The target is a lipocalin-like domain-containing protein from Chitinophaga, with this sequence: MKKILVLSLLAFTACKKDNATVQQLDYKGKWNISRTISKEYTLNNGDTIFTKNDTSTFEHGAAYIDFQLNNKGGGDVLLYRNGGIDSMSYEAMTHAFFHLDSTLCEITSLADSSFNFNTLIFDNTTVPDKIQVTQDFFILSR

The starting design is a minibinder of 64 residues: SLEELIASERRRIEAIMDRPAGVLEDLYSGKADLGAVDKINSILDRYDEASERLEALIEAKENQ

Predicted complex (target, then binder):
Amino acid sequence: MKKILVLSLLAFTACKKDNATVQQLDYKGKWNISRTISKEYTLNNGDTIFTKNDTSTFEHGAAYIDFQLNNKGGGDVLLYRNGGIDSMSYEAMTHAFFHLDSTLCEITSLADSSFNFNTLIFDNTTVPDKIQVTQDFFILSR
Amino acid sequence: SLEELIASERRRIEAIMDRPAGVLEDLYSGKADLGAVDKINSILDRYDEASERLEALIEAKENQ
Repeated sequence: MKKILVLSLLAFTACKKDNATVQQLDYKGKWNISRTISKEYTLNNGDTIFTKNDTSTFEHGAAYIDFQLNNKGGGDVLLYRNGGIDSMSYEAMTHAFFHLDSTLCEITSLADSSFNFNTLIFDNTTVPDKIQVTQDFFILSR
Repeated sequence: SLEELIASERRRIEAIMDRPAGVLEDLYSGKADLGAVDKINSILDRYDEASERLEALIEAKENQ
């Protein structure tokens, strides 16, 4: 599948568009937020200590995220929830990673009507001999 | 050509970011040690360097 898709993309757009531009079109636009999961934890040699592990669920249409992407690997992402709007700058990286502002995001699932990604912040300098991890998971549908 | 150099750099960026999948999986499962963060940061540093080269190549092409 992936090799066939890459060859197809190269055959159609190799001289005019890059692979990141085609990848971002797959998840461009508006997605309903079904659920978010916010996690903060510390890892130390197989020990995991959570300091936050919160799940929020949303009725259909109550919250959404809109990937207003341009064709040059950038754009704006608008997050509508809790009666507010958060705007973030999008930067394409690869088929599986992008940035929102300066935060690394990993795509964990992408299909026609389902899109899951998480944000990743990790740090081994604030707490000696431990890895601090902050993750927010977005479980999306449309 | 600049187009060939741009395409090559984009392929290199994909290869760089293909490497962290296993390290990230270990991190999420609690099996990672402090070396995992150094590995991820090293990969991201390589990405940043390649991204800077790509930006320079795109700028050069646009100024032709």

The binder lays two helices and their connecting loop across the target's strands and neighbouring loops. From its first helix, M17 rests against target M93, T94 and F97, while L24, L27 and Y28 cover a mostly nonpolar stretch that includes target F97, L120 and L43. Binder E14 hydrogen bonds to target H95, and binder R10 forms a salt bridge with target D18. From the second helix, V37 and I40 meet target F122, and Y47 meets target M93.

The structures and binding effects described here are a prediction model's informed guesses, and none has been measured. Each candidate makes one or more swaps in the running best, which at first is the starting design.

The first candidate carries M17L, which is expected to reduce affinity sharply. The binder's methionine lies against target M93, T94 and F97, and with leucine there the model finds no convincing way to dock the binder. Both side chains are nonpolar and similar in size, so the difference may lie in shape: leucine forks where methionine continues as a slender chain.

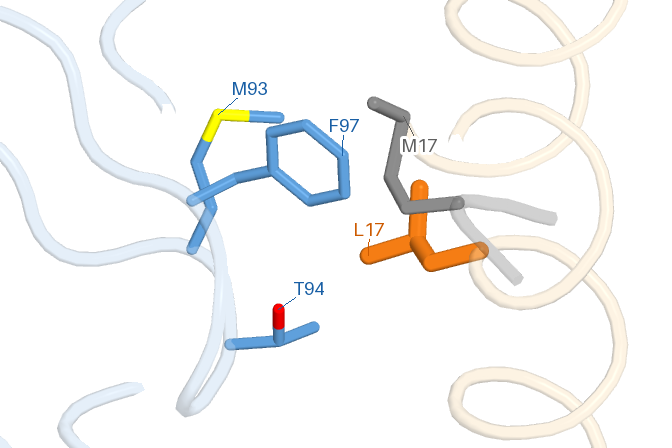
Binder swap M17L is shown beside target M93, T94 and F97, with the old side chain in gray, the new one in orange and target residues in blue. In every panel, a dashed line is a polar contact in that particular model; the discussion ignores those that don't recur across predictions.

With M17V, predicted affinity also falls far below that of the running best. The binder's placement becomes uncertain, so no new contacts can be described. Valine is shorter than methionine and less suited to a helix, and it plausibly cannot span the surface from target M93 to F97.

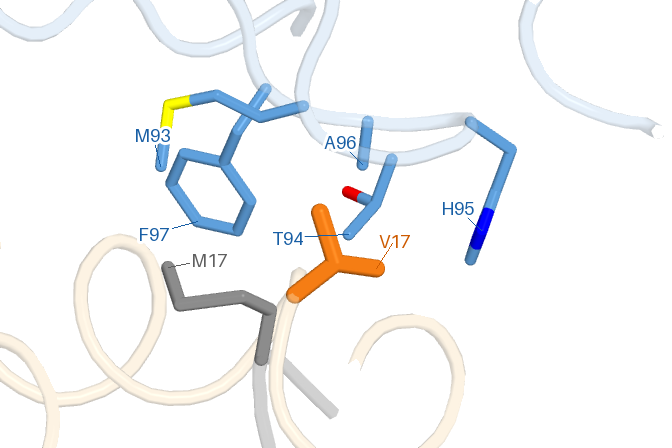
M17V is laid onto the earlier design's pose, near target M93, T94, H95 and F97.

The next swap, M17I, is likewise expected to reduce affinity greatly. Isoleucine restores the bulk that valine lacks, but it still branches next to the backbone, and no reliable complex emerges. Hydrophobicity alone seems insufficient at binder position 17, and methionine stays.

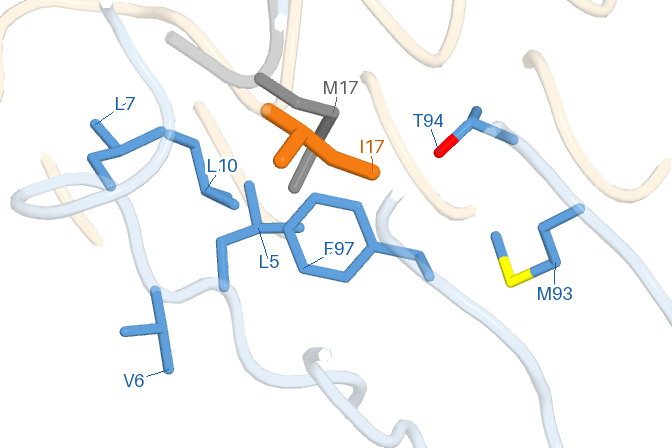
M17I appears with target M93, T94 and F97, along with target L5, V6, L7 and L10.

Further along the first helix comes L24A, for which a large loss of affinity is predicted. The binder's leucine sits against target F97 and L120, whereas the alanine variant cannot be placed with confidence. Trimming the side chain to a methyl group probably leaves this nonpolar surface poorly covered.

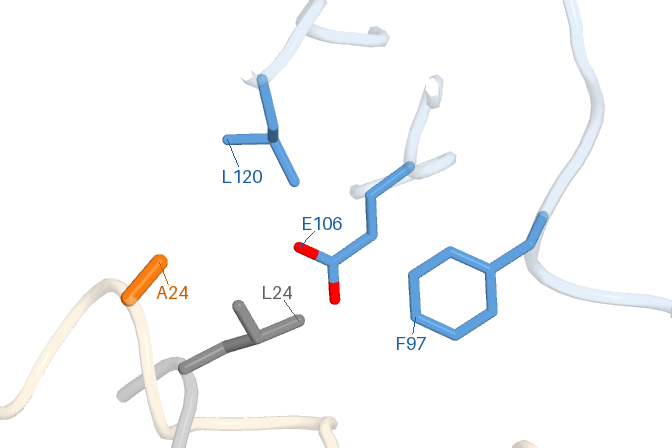
L24A is overlaid on the earlier pose, beside target F97, E106 and L120.

A candidate combining E14R, V37Y and Y47W is expected to reduce affinity severely. In the running best, these positions engage target H95, F122 and M93 respectively. The swaps reverse the charge of the first and enlarge the other two, and the binder no longer has a dependable position. Lost hydrogen bonds or crowding could be responsible, but no single swap can be blamed.

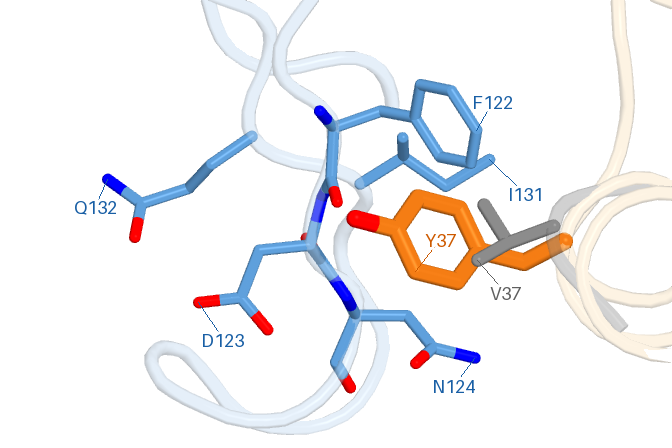
V37Y is laid onto the earlier pose, among target F122, N124 and I131.

The swap L24M is expected to leave affinity about the same. Methionine keeps the leucine's contacts with target F97 and L120 and also reaches target E106. As the binder shifts, its Y28 gains a hydrogen bond to target N118 and its L27 loses contact with target I131. Position 24 apparently accepts another sizeable nonpolar side chain, but the starting design remains the running best.

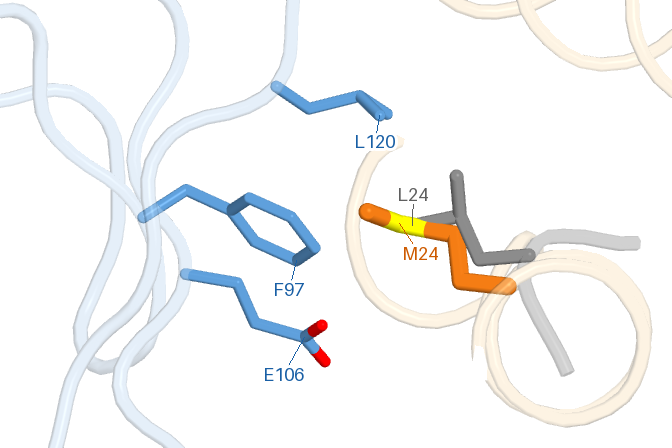
L24M is shown with target F97, E106 and L120.

The next candidate carries I13E and is expected to enhance affinity. Isoleucine and glutamate both only graze target M93 and T94, while the binder shifts and its R10 loses the salt bridge to target D18. These contacts do not explain the gain, although a charged side chain may suit the rim of an interface better than a greasy one. I13E is carried forward.

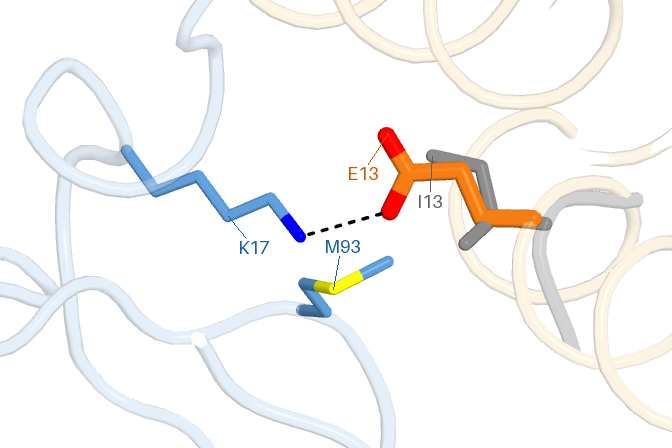
I13E is shown near target K17 and M93, with the old binder laid onto the new pose.

On this new running best, M17R is expected to reduce affinity drastically. Methionine's contacts with target M93, T94 and F97 give way to an uncertain docking. Arginine is long and flexible too, but its charged tip is presumably costly to bury against this largely nonpolar patch.

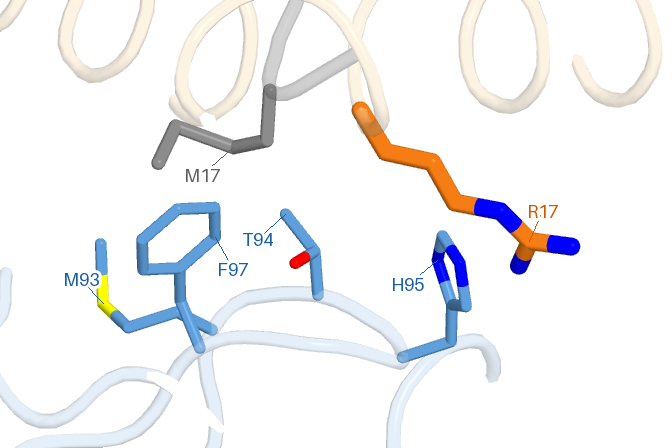
M17R appears beside target M93, T94, H95 and F97.

Together, R10M, P20L and V37L are expected to enhance affinity. Binder M10 settles against target T21, which the arginine only brushed. L20 keeps the proline's contact with target F97, and L37 keeps the valine's contacts with target F122, N124 and I131. The pose shifts, bringing binder A21 onto target F97 and moving the hydrogen bond of binder Y28 from target E106 to Q135, while binder L24 leaves target L120.

Leucine favors a helix more than proline or valine does, so steadier helices and fuller packing may both contribute. The individual effects cannot be separated, and all three swaps enter the running best.

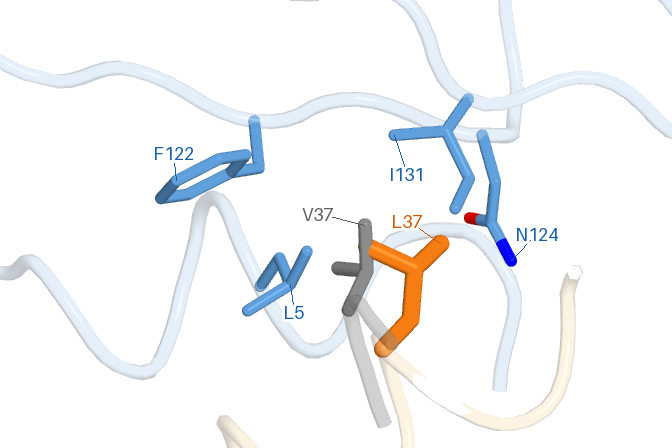
V37L is shown among target L5, F122, N124 and I131.

The combination of M17I, L24M and L37Q brings a steep predicted drop in affinity. The original residues cover a band running from target M93 through F97 to F122 and I131, and the variant has no trustworthy bound position. Given its effect alone on the starting design, M17I could be enough to explain this. A polar glutamine facing target F122 may add to the cost.

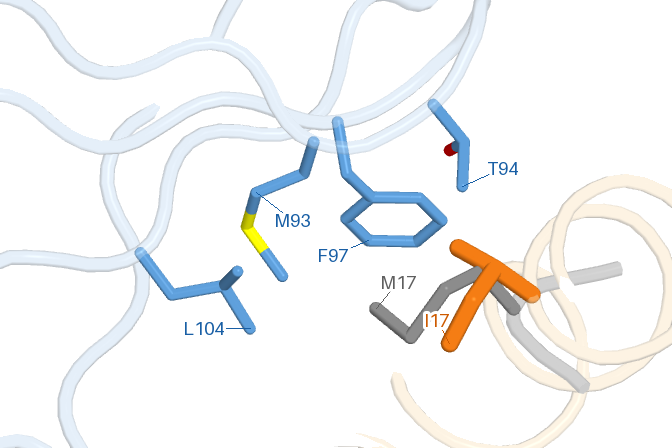
M17I is overlaid on the earlier pose, with target M93, T94, F97 and L104.

Another candidate joins E14L, I40Q and N41I, and is expected to reduce affinity by a wide margin. In the running best, E14 hydrogen bonds to target H95, I40 leans on target F122, and N41 has no lasting contact. The new complex is too uncertain to interpret. Leucine cannot supply the glutamate's hydrogen bonds, and glutamine is a more polar partner for an aromatic ring, but either explanation remains an inference.

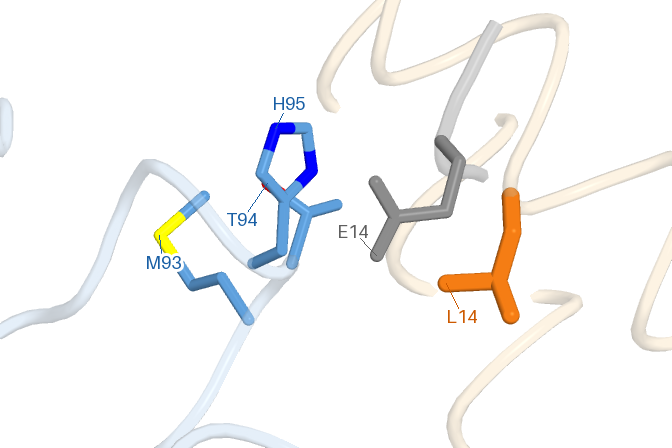
E14L is laid onto the earlier pose, next to target M93, T94 and H95.

In the binder's loop, D33E makes no appreciable difference to predicted affinity. Aspartate only skims target I131, and after a shift in pose the glutamate has no consistent partner. Lengthening a peripheral side chain while keeping its charge seems to matter little, and D33 is retained.

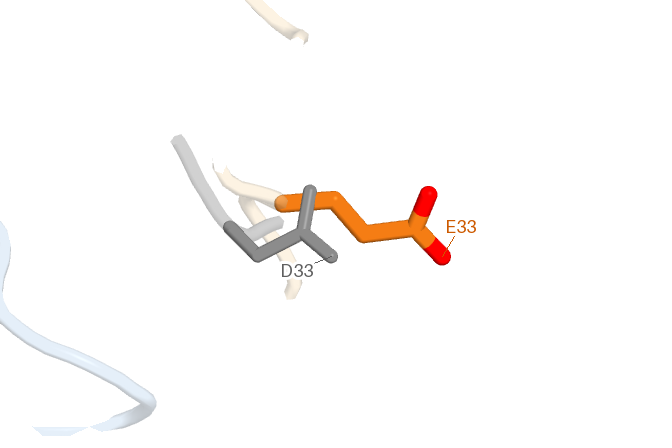
D33E is shown with no target residue close enough to be drawn.

The single swap E14N is expected to reduce affinity. Asparagine still lies against target T94 and H95, but it loses the glutamate's hydrogen bonds to that histidine's backbone and side chain. In the shifted pose, binder D18 bonds to target H95 and binder L24 regains target L120. These additions apparently fail to make up for the shorter, uncharged side chain, so E14 stays.

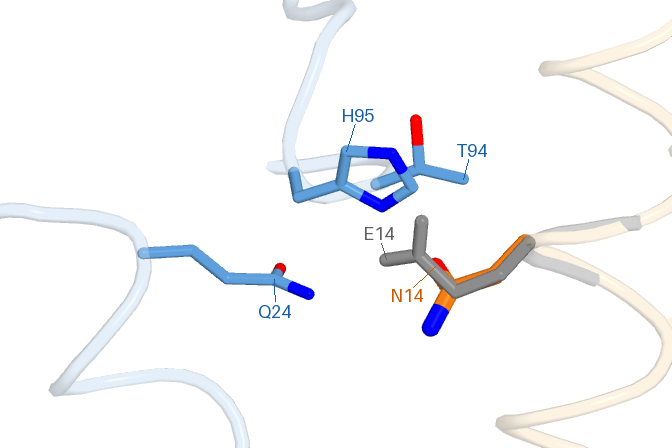
E14N appears with target Q24, T94 and H95.

With Y28Q, L34K and L37M together, affinity is expected to hold roughly steady. Binder position 28 trades target L120 and Q135 for F137, position 34 leaves target D129 and just brushes N45, and position 37 keeps target F122 and I131 but loses N124. Binder L24 picks up target L120. Gains and losses may be cancelling out, and none of the swaps is kept.

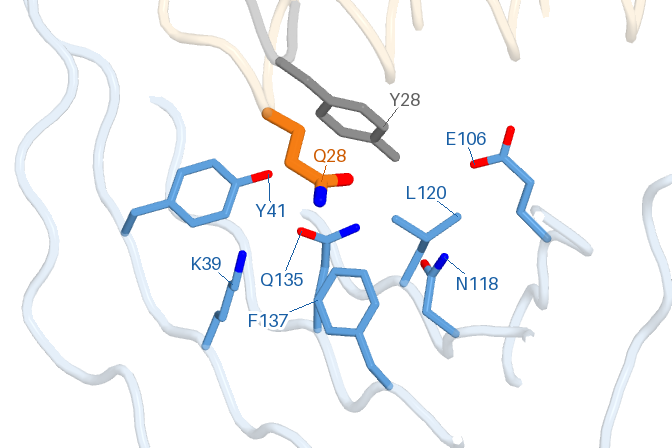
Y28Q is shown among target residues including E106, L120, Q135 and F137.

The swap L27I is expected to enhance affinity. Isoleucine touches target L43 and F122 just as leucine does, and the differences appear nearby. Binder Y28 regains a hydrogen bond to target E106, and the backbone of binder A32 bonds to the backbone of target G46. Moving the side chain's branch point may let the helix end and loop sit more snugly. This candidate becomes the running best.

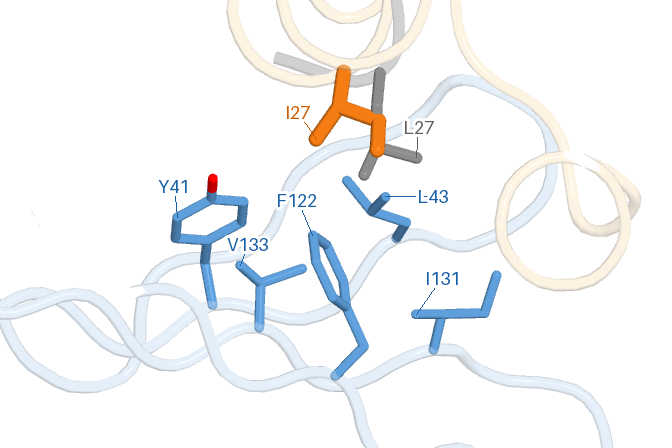
L27I appears with target Y41, L43, F122, I131 and V133.

Next comes L34D, which is expected to reduce affinity. The binder's leucine rests on target D129 and K130, whereas aspartate makes only glancing contact with target N45. The backbone bond between binder A32 and target G46 also disappears. Repulsion from target D129, along with the lost packing, could be unsettling the loop, and L34 is retained.

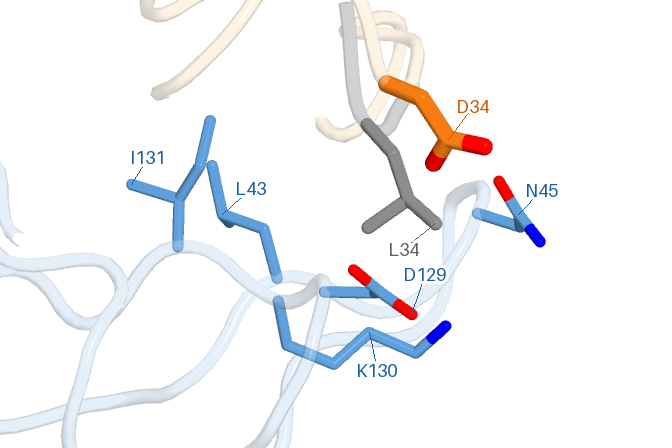
L34D is shown near target L43, N45, D129, K130 and I131.

For the candidate with E13I, Y28R and L34S, a large reduction in affinity is expected. In the running best, E13 now forms a salt bridge with target K17, which isoleucine cannot make. R28 pairs with target E106 and touches F137, but gives up the tyrosine's contacts with target L120 and Q135. S34 has only faint contacts in place of the leucine's packing.

The binder also shifts, and although it gains some packing elsewhere, its unchanged E14 loses target T94 and the hydrogen bonds to H95. The cost cannot be assigned to one swap, but it shows why a new salt bridge has to be weighed against the whole interface.

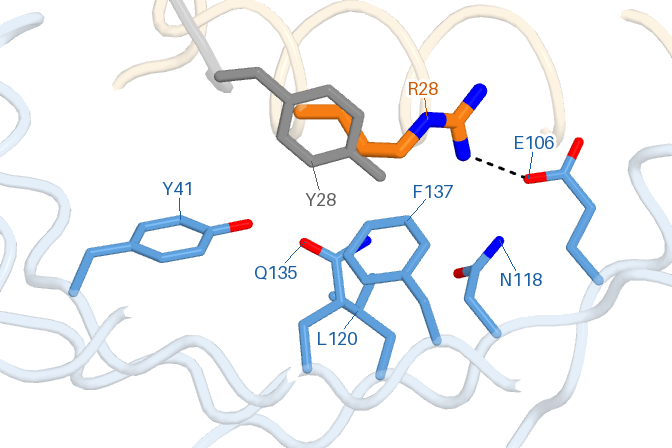
Y28R appears among target residues including E106, L120, Q135 and F137.

The swap E14Q lowers predicted affinity. Glutamine has nearly the same shape as glutamate, yet it hardly touches target T94 and H95 and loses the hydrogen bonds. Read alongside E14N, this suggests that length is not enough and that the charged carboxylate itself suits the histidine and its backbone.

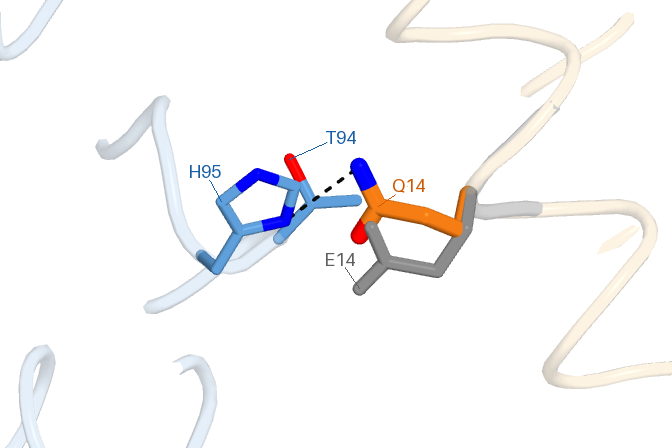
E14Q is shown beside target T94 and H95, with the old binder laid onto the new pose.

On the second helix, Y47L is expected to reduce affinity sharply. The binder's tyrosine lies against target M93, and with leucine the model cannot settle on a bound arrangement. Aromatic rings often pack well with methionine, and leucine may lack the reach or the flat face needed here. Y47 stays.

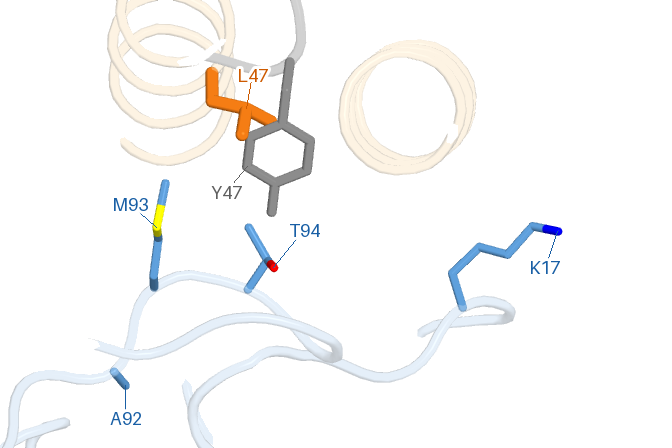
Y47L appears with target K17, A92, M93 and T94.

The overall best design carries R10M, I13E, P20L, L27I and V37L. Its interface is predicted with confidence, and the swaps together are expected to enhance affinity greatly over the start. Its sequence is: SLEELIASEMRREEAIMDRLAGVLEDIYSGKADLGALDKINSILDRYDEASERLEALIEAKENQ

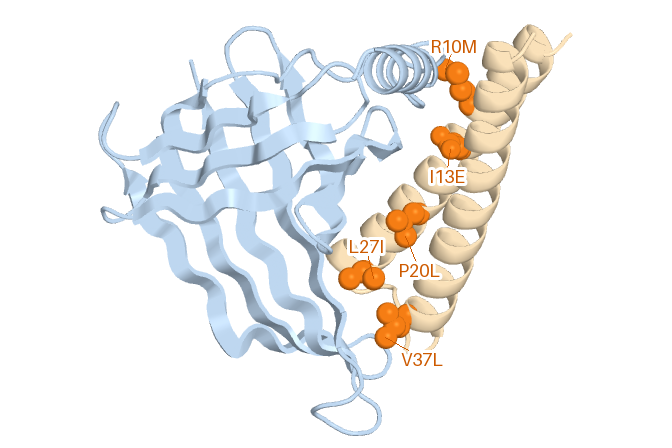
The whole final complex is shown with the target in pale blue, the binder in pale orange and the side chains that differ from the start as orange spheres.

The predictions favor a binder that closely matches the patch around target M93, T94, H95 and F97. That means a slender, uncharged methionine at binder position 17, a glutamate at 14 to hydrogen bond with target H95, and a tyrosine at 47 against target M93. Position 24 calls for a sizeable nonpolar side chain, leucine or methionine, over target F97 and L120.

Around this core, the predictions favor isoleucine at binder position 27 against target L43 and F122, and glutamate at 13 near target K17. Methionine at 10 and leucines at 20 and 37 are favored as a group. Binder Y28 and L34 add contacts, although both can be replaced in one combination with little predicted change, and position 33 accepts either acidic residue.

The swaps to avoid, according to the model, are branched or positively charged replacements at binder position 17, neutral amides at 14, alanine at 24, aspartate at 34 and leucine at 47. At 14 and 17 especially, even a close chemical relative is expected to reduce affinity.